Engineer: The target is cytochrome c from Pseudomonadota: MKKQLYFLAPMLLIFASHYSNSADDTRQWVKLPEKMQHHMLSNMRDHLVTINQILIYMSNDQLDKAADLAEDRLGMTSLESHGASHMAGFMPEGMKKAGSRMHHAASQFALKVEEGELIPAYKALTKVTTACISCHSAYRIH

The starting design is a 66-residue minibinder: GEDEEFEDFTEEEEEEYALAYKLLRKIRKKYKAKNGGKLTEEDLEFARALDELAENDPEKFLKLVA

This is the structural model for those sequences.
């Protein structure tokens, strides 16, 4: 019925359909025990909340608070809960690398944002979110 | 996995980085307190040199400042 209309707008619709099809999720499934999966999802929600609060602090010129929050919740200091090395045994190498890169970049962002120059601070923050993207674009846990 | 320095950190190395980053921020706060809440250009140069040392060798950094 719509084949000619389909032909008139084919490239953008086909291209968009190809990228938006959730039934063809190409991410690597990482099977975690149920308790670890729940903990991981909770951590991912907390990371998103933290990034949003960092942006609020930066927009209000509260740069020391942004640094403290970033180091405490995302940085290398947030690894105090390492007793979760059990989770590392279930993670692919690339997933572990992305997590380590994220925590390290967040510590570097905390130092940079304290320096008071917003553009360099935003550049450092993008290294944090790029690490998030590298994991989320390649892996899924459910 | 051992081809990137972040991916192969042991639990001990992660603890060293965590302490190093805490101390780096504490040092910067002390510099700011001396200068009315700002880092001078000279203090910023020293702070960044300490960042580089802590990044490359956190154990050595901790022995020098702790």
């Amino acid at each position: 019925m719509k084949k000619q209309l389909y032909f008139l707008a084919p490239m953008l619709l086909i291209f968009a359909s190809h990228y938006s099809n959730s039934a063809d999720d190409t991410r690597q499934w990482v099977k975690l025990p149920e308790k670890m999966q729940h903990h991981m999802l909770s951590n991912m929600r907390d990371h998103l909340v933290t990034i949003n609060q960092i942006l609020i602090y930066m927009s209000n010129d509260q740069l020391d608070k942004a640094a403290d929050l970033a180091e405490d919740r995302l940085g290398m200091t947030s690894l105090e809960s390492h007793g979760a090395s059990h989770m590392a045994g279930f993670m692919p190498e690339g997933m572990k690398k992305a997590g380590s890169r994220m925590h390290h970049a967040a510590s570097q962002f905390a130092l940079k944002v304290e320096e008071g120059e917003l553009i360099p601070a935003y550049k450092a923050l993008t290294k944090v979110t790029t690490a998030c993207i590298s994991c989320h674009s390649a892996y899924r846990i459910h | 996995g051992e081809d990137e320095e972040f991916e192969d950190f042991t639990e001990e190395e992660e603890e060293e980085y965590a302490l190093a980053y805490k101390l780096l921020r504490k040092i910067r706060k002390k510099y700011k307190a001396k200068n009315g809440g700002k880092l001078t250009e000279e203090d910023l140069e020293f702070a960044r040199a300490l960042d580089e040392l802590a990044e490359n060798d956190p154990e050595k950094f901790l022995k020098l400042v702790a």

How does it sit?

Analyst: Its first helix lies across target M76, H104 and L111, with basic side chains facing the target's acidic D64, D68, E114 and E115. Every structure and binding effect here is computed, not measured.

Engineer: Binder L39, in a loop, has no stable contact. Might L39->Y bind more poorly?

Analyst: No, it is predicted to bind better and becomes the incumbent. The tyrosine hydrogen-bonds to target E114 and rests against E114 and E115, probably extending the interface.

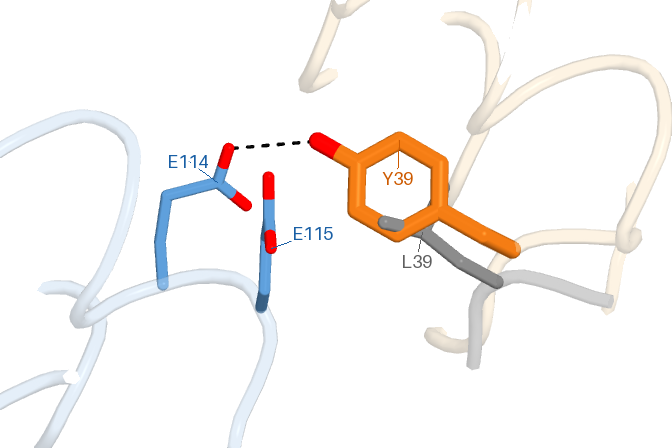
L39->Y beside target E114 and E115, with the old side chain gray, the new orange and the target's residues blue. The close-ups each come from a single predicted structure, whose polar contacts are dashed; the description keeps to bonds found in a majority of the models.

Engineer: In helix 1, R28 pairs with target E114 and E115, and K32 with D64 and E114. Does R28->S/K32->R outperform the incumbent?

Analyst: No, it is predicted to underperform badly. R32 keeps its salt bridges, but S28 only hydrogen-bonds to target E114. Both positions lose hydrogen bonds to the target backbone, so either swap could be responsible.

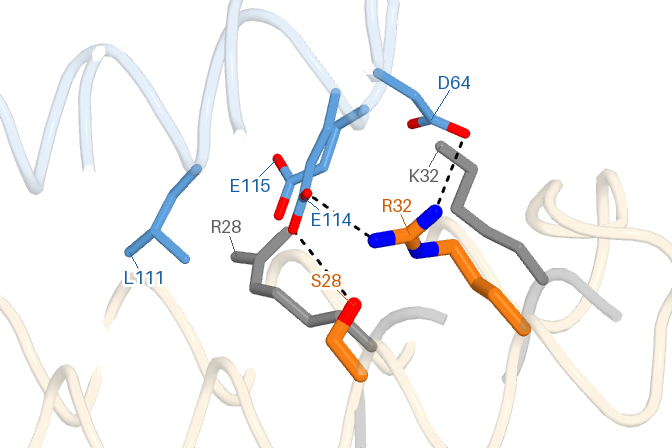
R28->S/K32->R with target D64, L111, E114 and E115.

Engineer: Loop residue D8 pairs with target K96 near E93, while Y39 holds target E114. Is D8->A/Y39->E expected to increase affinity?

Analyst: No, a decrease is expected. A8 touches target K96 and K97, but E39 hardly reaches E114 and E115, whose negative charges plausibly repel it.

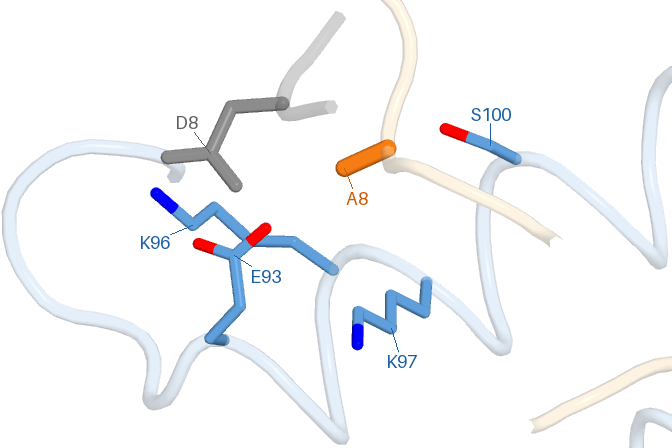
D8->A near target E93, K96 and K97.

Engineer: Loop residue F9 contacts target M76, L79 and S100. Is F9->Y/Y39->R, again replacing the tyrosine beside target E114, a gain-of-affinity mutant?

Analyst: No, predicted affinity falls sharply. Y9 keeps target M76 and S100, and R39 pairs with E114. That salt bridge may not replace the ring's packing, though neither swap is isolated.

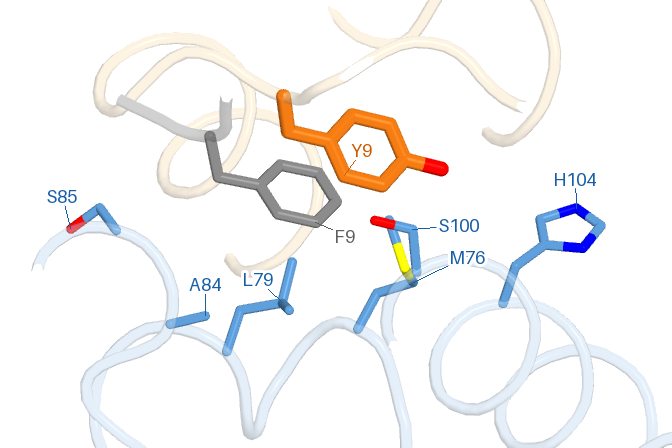
F9->Y near target M76, L79 and S100.

Engineer: In helix 1, A18 touches target T77, and Y21 lies against M76, S107 and L111. Would you expect A18->S/Y21->R to loosen the hold?

Analyst: Yes, the modelled hold loosens greatly. S18 adds target E80, while R21 pairs with E71 but leaves S107 and L111. That partly hydrophobic patch probably prefers a ring.

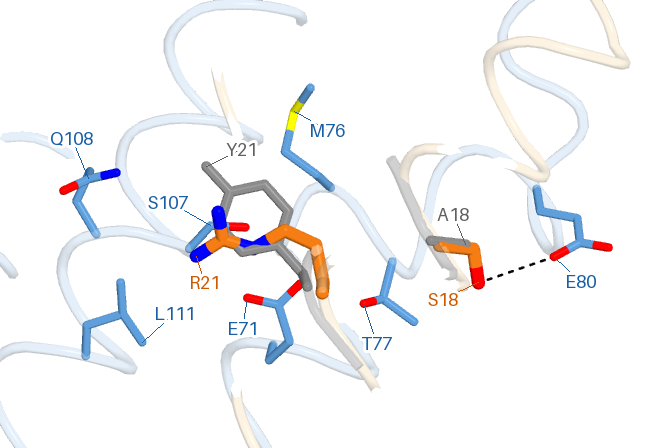
A18->S/Y21->R with target E71, M76, T77 and L111.

Engineer: Loop residue F6 only grazes target K97 and S100. Might F6->W/Y21->K, also replacing the ring on target L111, bind more poorly?

Analyst: Yes, poorer binding is expected. W6 settles against target M76, S100 and H104, but K21 offers only a hydrogen bond to Q108. Lost tyrosine packing is again the likely cost.

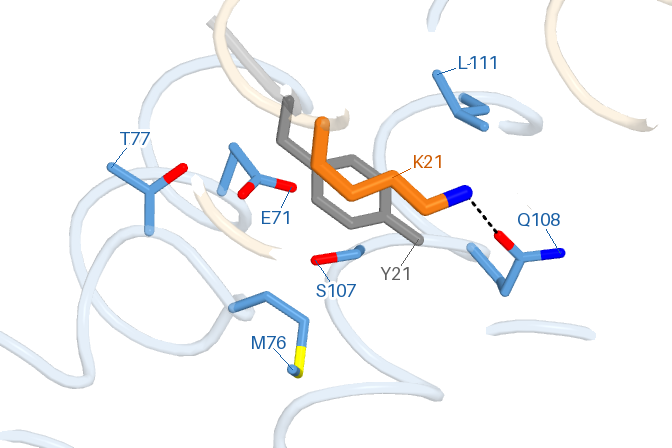
Y21->K near target M76, Q108 and L111.

Engineer: D8 sits by target K96 and the like-charged E93, while E41 in helix 2 has no lasting contact. Does D8->N/E41->P outperform the incumbent?

Analyst: Yes, it is predicted to, and both swaps carry forward. N8 hydrogen-bonds to target E93 and the K97 backbone, plausibly relieving repulsion. P41 makes no contact but could contribute indirectly.

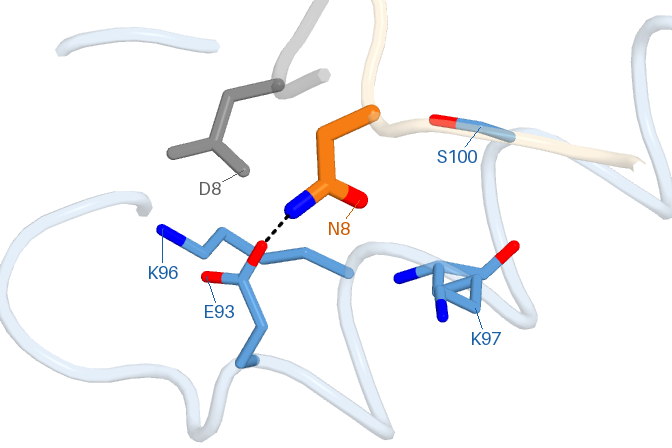
D8->N near target E93, K96 and K97.

Engineer: R25 in helix 1 lies along target A67, D68 and E71, pairing with D68. Is R25->Q expected to increase affinity?

Analyst: No, a decrease is expected. Glutamine retains only target E71, and the missing salt bridge probably matters.

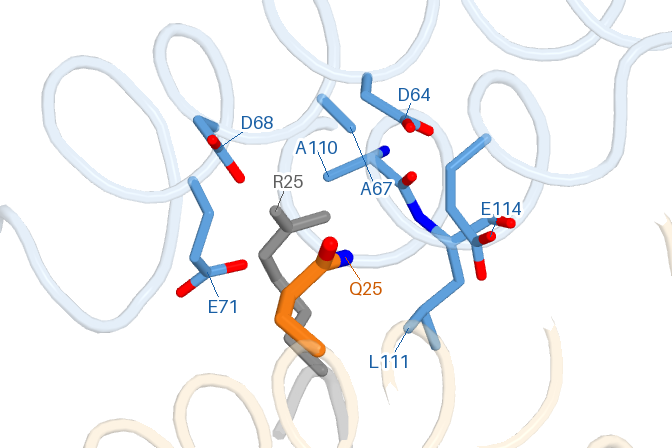
R25->Q near target A67, D68 and E71.

Engineer: E55 in helix 2 hydrogen-bonds to target H104. Is R25->L/E55->S, which also removes that arginine from target D68, a gain-of-affinity mutant?

Analyst: No, computed affinity drops. S55 keeps the hydrogen bond with less packing, and L25 touches target E71, L111 and E114. Nonpolar contact seems a poor substitute for the charge pair.

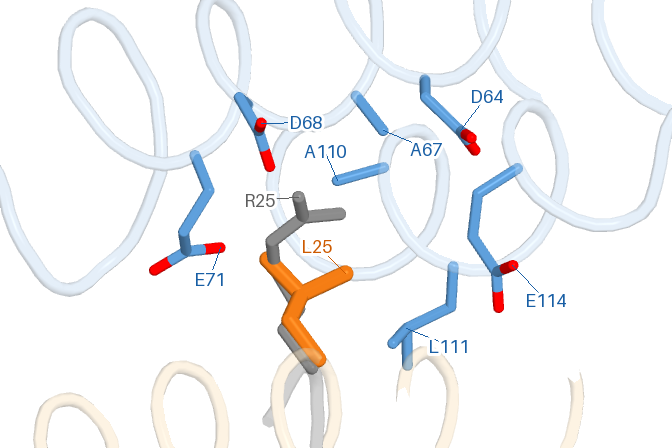
R25->L near target D68, E71, L111 and E114.

Engineer: Loop residue E4 brushes target K97, and Y17 in helix 1 rests on M76. Would E4->L/Y17->M loosen the hold?

Analyst: No, the predicted hold is about the same, so the incumbent stays. L4 has no stable partner, while M17 still meets target M76, suggesting that contact needs no ring.

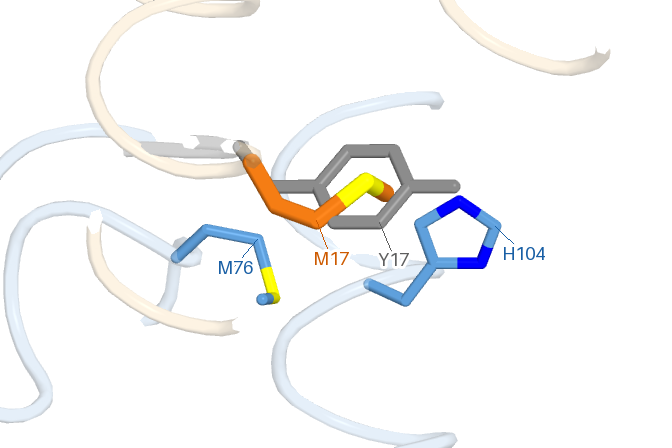
Y17->M near target M76 and H104.

Engineer: N8 hydrogen-bonds to target E93 and the K97 backbone. Might N8->Q bind more poorly?

Analyst: No, similar binding is expected. The longer amide touches target K96 but loses both bonds, so they probably contribute little.

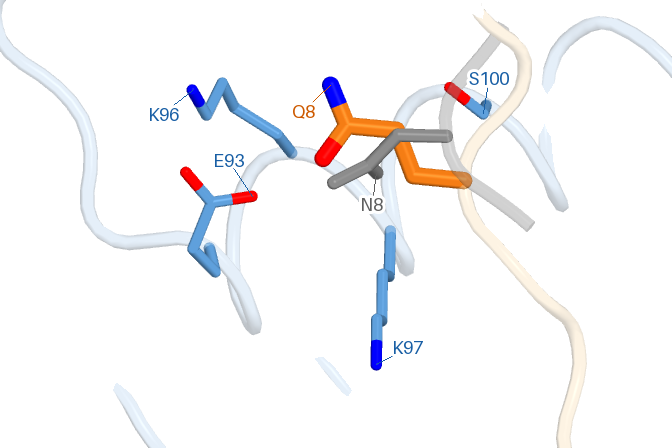
N8->Q near target E93, K96 and K97.

Engineer: Does Y17->E, changing the ring on target M76, outperform the incumbent?

Analyst: No, they are predicted to perform alike. Glutamate also reaches target M76, presumably through its carbon stem.

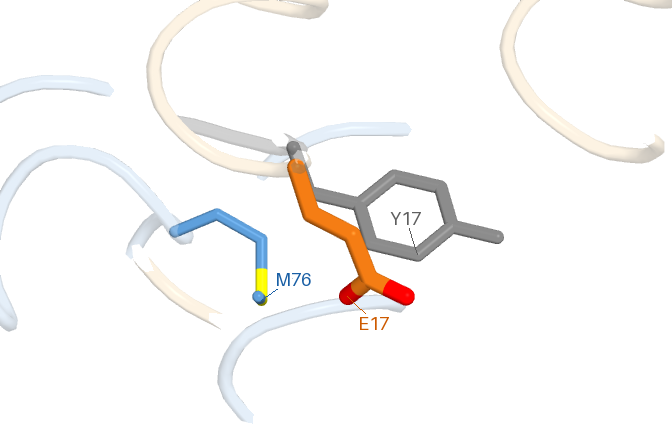
Y17->E beside target M76.

Engineer: F9 now contacts target M76, S100 and H104, and D51 in helix 2 touches L111 near E115. Is F9->L/D51->V expected to increase affinity?

Analyst: No real change is expected. L9 loses those contacts, while V51 keeps target L111 without the charge clash. Binder E7 also pairs with target R101, so gains may offset losses.

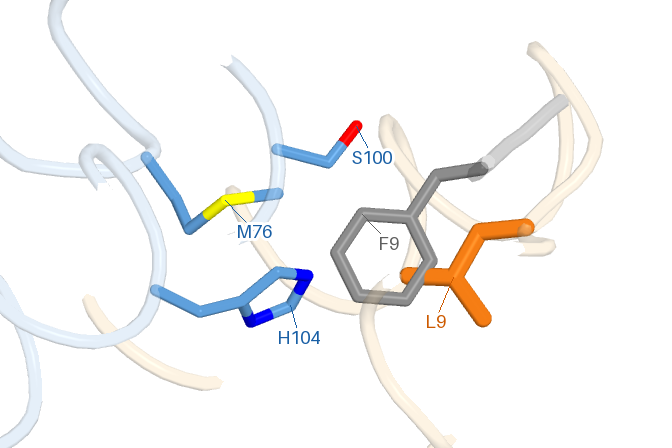
F9->L near target M76, S100 and H104.

Engineer: F6 now rests on target R101 and H104, sharing the latter with F9. Is F6->D/F9->W a gain-of-affinity mutant?

Analyst: No, modelled affinity is essentially unchanged. D6 disengages, and W9 keeps target S100 and H104. This binder loop appears adaptable.

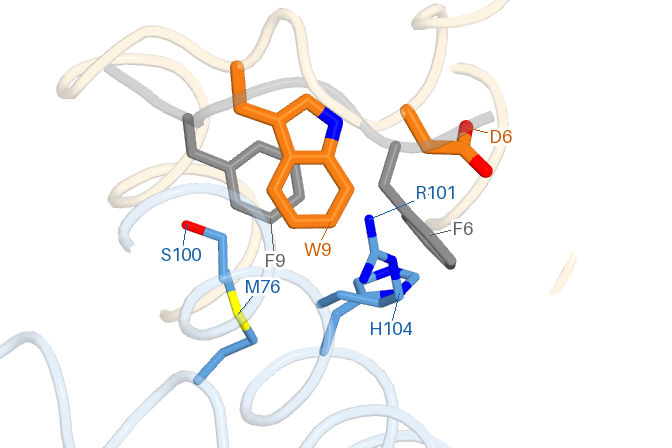
F6->D/F9->W with target M76, S100, R101 and H104.

Engineer: R28 bridges target E114 and E115 and hydrogen-bonds to the L111 backbone. Would you expect R28->Y to loosen the hold?

Analyst: Yes, the predicted hold loosens. Tyrosine touches all three and hydrogen-bonds to target E115, but the salt bridges vanish and binder Y39 leaves target E114. Bulk apparently cannot replace charge here.

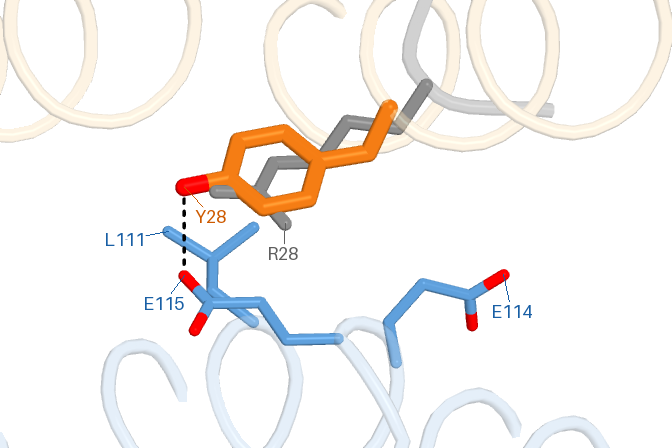
R28->Y near target L111, E114 and E115.

Engineer: E14 in helix 1 touches target L79, and P58 in helix 3 has no stable contact. Might E14->K/P58->V bind more poorly?

Analyst: No, it is predicted to bind better and becomes the incumbent. K14 still touches target L79, and V58 stays uninvolved. Binder E7 pairs with target R101 as N8 lets go, but the contacts don't clearly explain the gain.

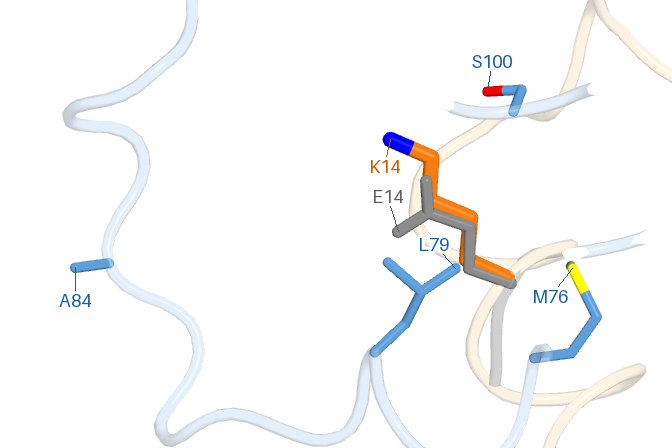
E14->K near target M76 and L79.

Engineer: F6 touches target H104, and R28 still pairs with E114 and E115. Does F6->M/R28->D outperform the incumbent?

Analyst: No, it falls far short in the predictions. M6 only skims target K97 and R101, while D28 puts negative charge beside target E114. Trading attraction for repulsion is the likelier cause.

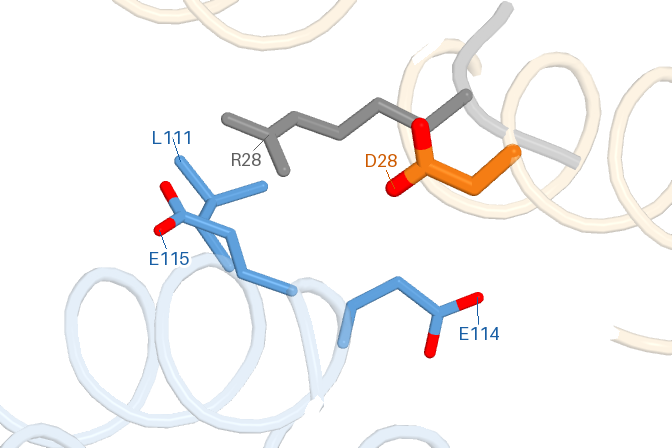
R28->D near target L111, E114 and E115.

Engineer: Loop residue E7 pairs with target R101, and K32 with D64 and E114. Is E7->K/K32->I expected to increase affinity?

Analyst: No, a large decrease is expected. K7 disengages, and I32 merely rests on target E114. Salt bridges disappear at both sites, so either swap could be to blame.

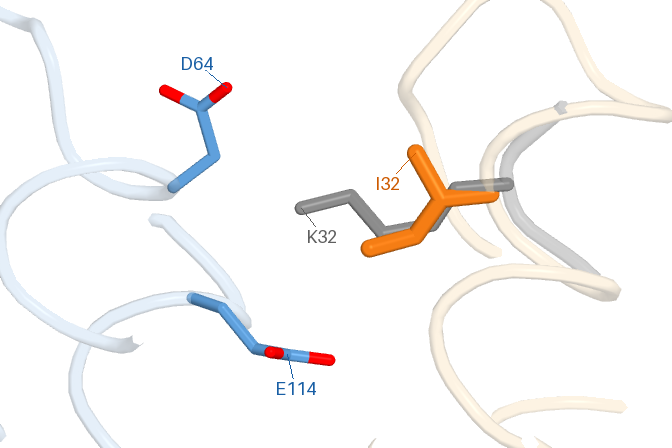
K32->I near target D64 and E114.

Engineer: Which design is best overall?

Analyst: The one carrying D8->N/E14->K/L39->Y/E41->P/P58->V: GEDEEFENFTEEEKEEYALAYKLLRKIRKKYKAKNGGKYTPEDLEFARALDELAENDVEKFLKLVA

It is predicted to bind far better than the start, with a confidently modelled interface.

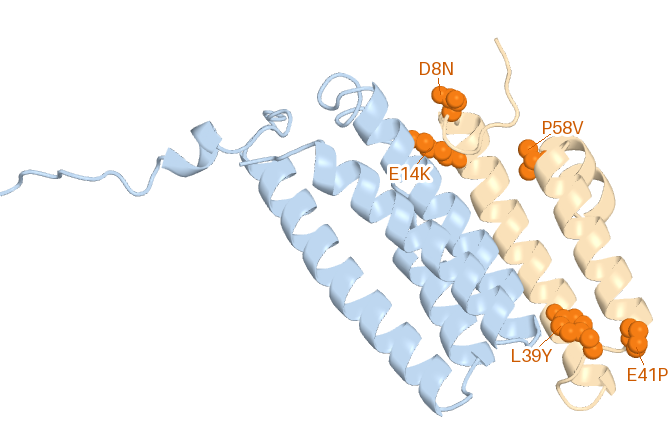
The final complex, with the target pale blue, the binder pale orange and the changed side chains as orange spheres.

Engineer: What does this target want from a binder?

Analyst: The predictions favor long, positive side chains at binder positions 25, 28 and probably 32, facing target D64, D68, E114 and E115. They also favor tyrosine at binder 39, against target E114 and E115, and at binder 21, across target M76, S107 and L111. The evidence for 21 and 32 comes only from paired swaps.

A neutral amide suits binder position 8, while 6, 9 and 17 appear more tolerant. Avoid removing the positive charges, placing acids beside target E114, or trading the tyrosines at 21 and 39 for charged residues, even when a new salt bridge forms.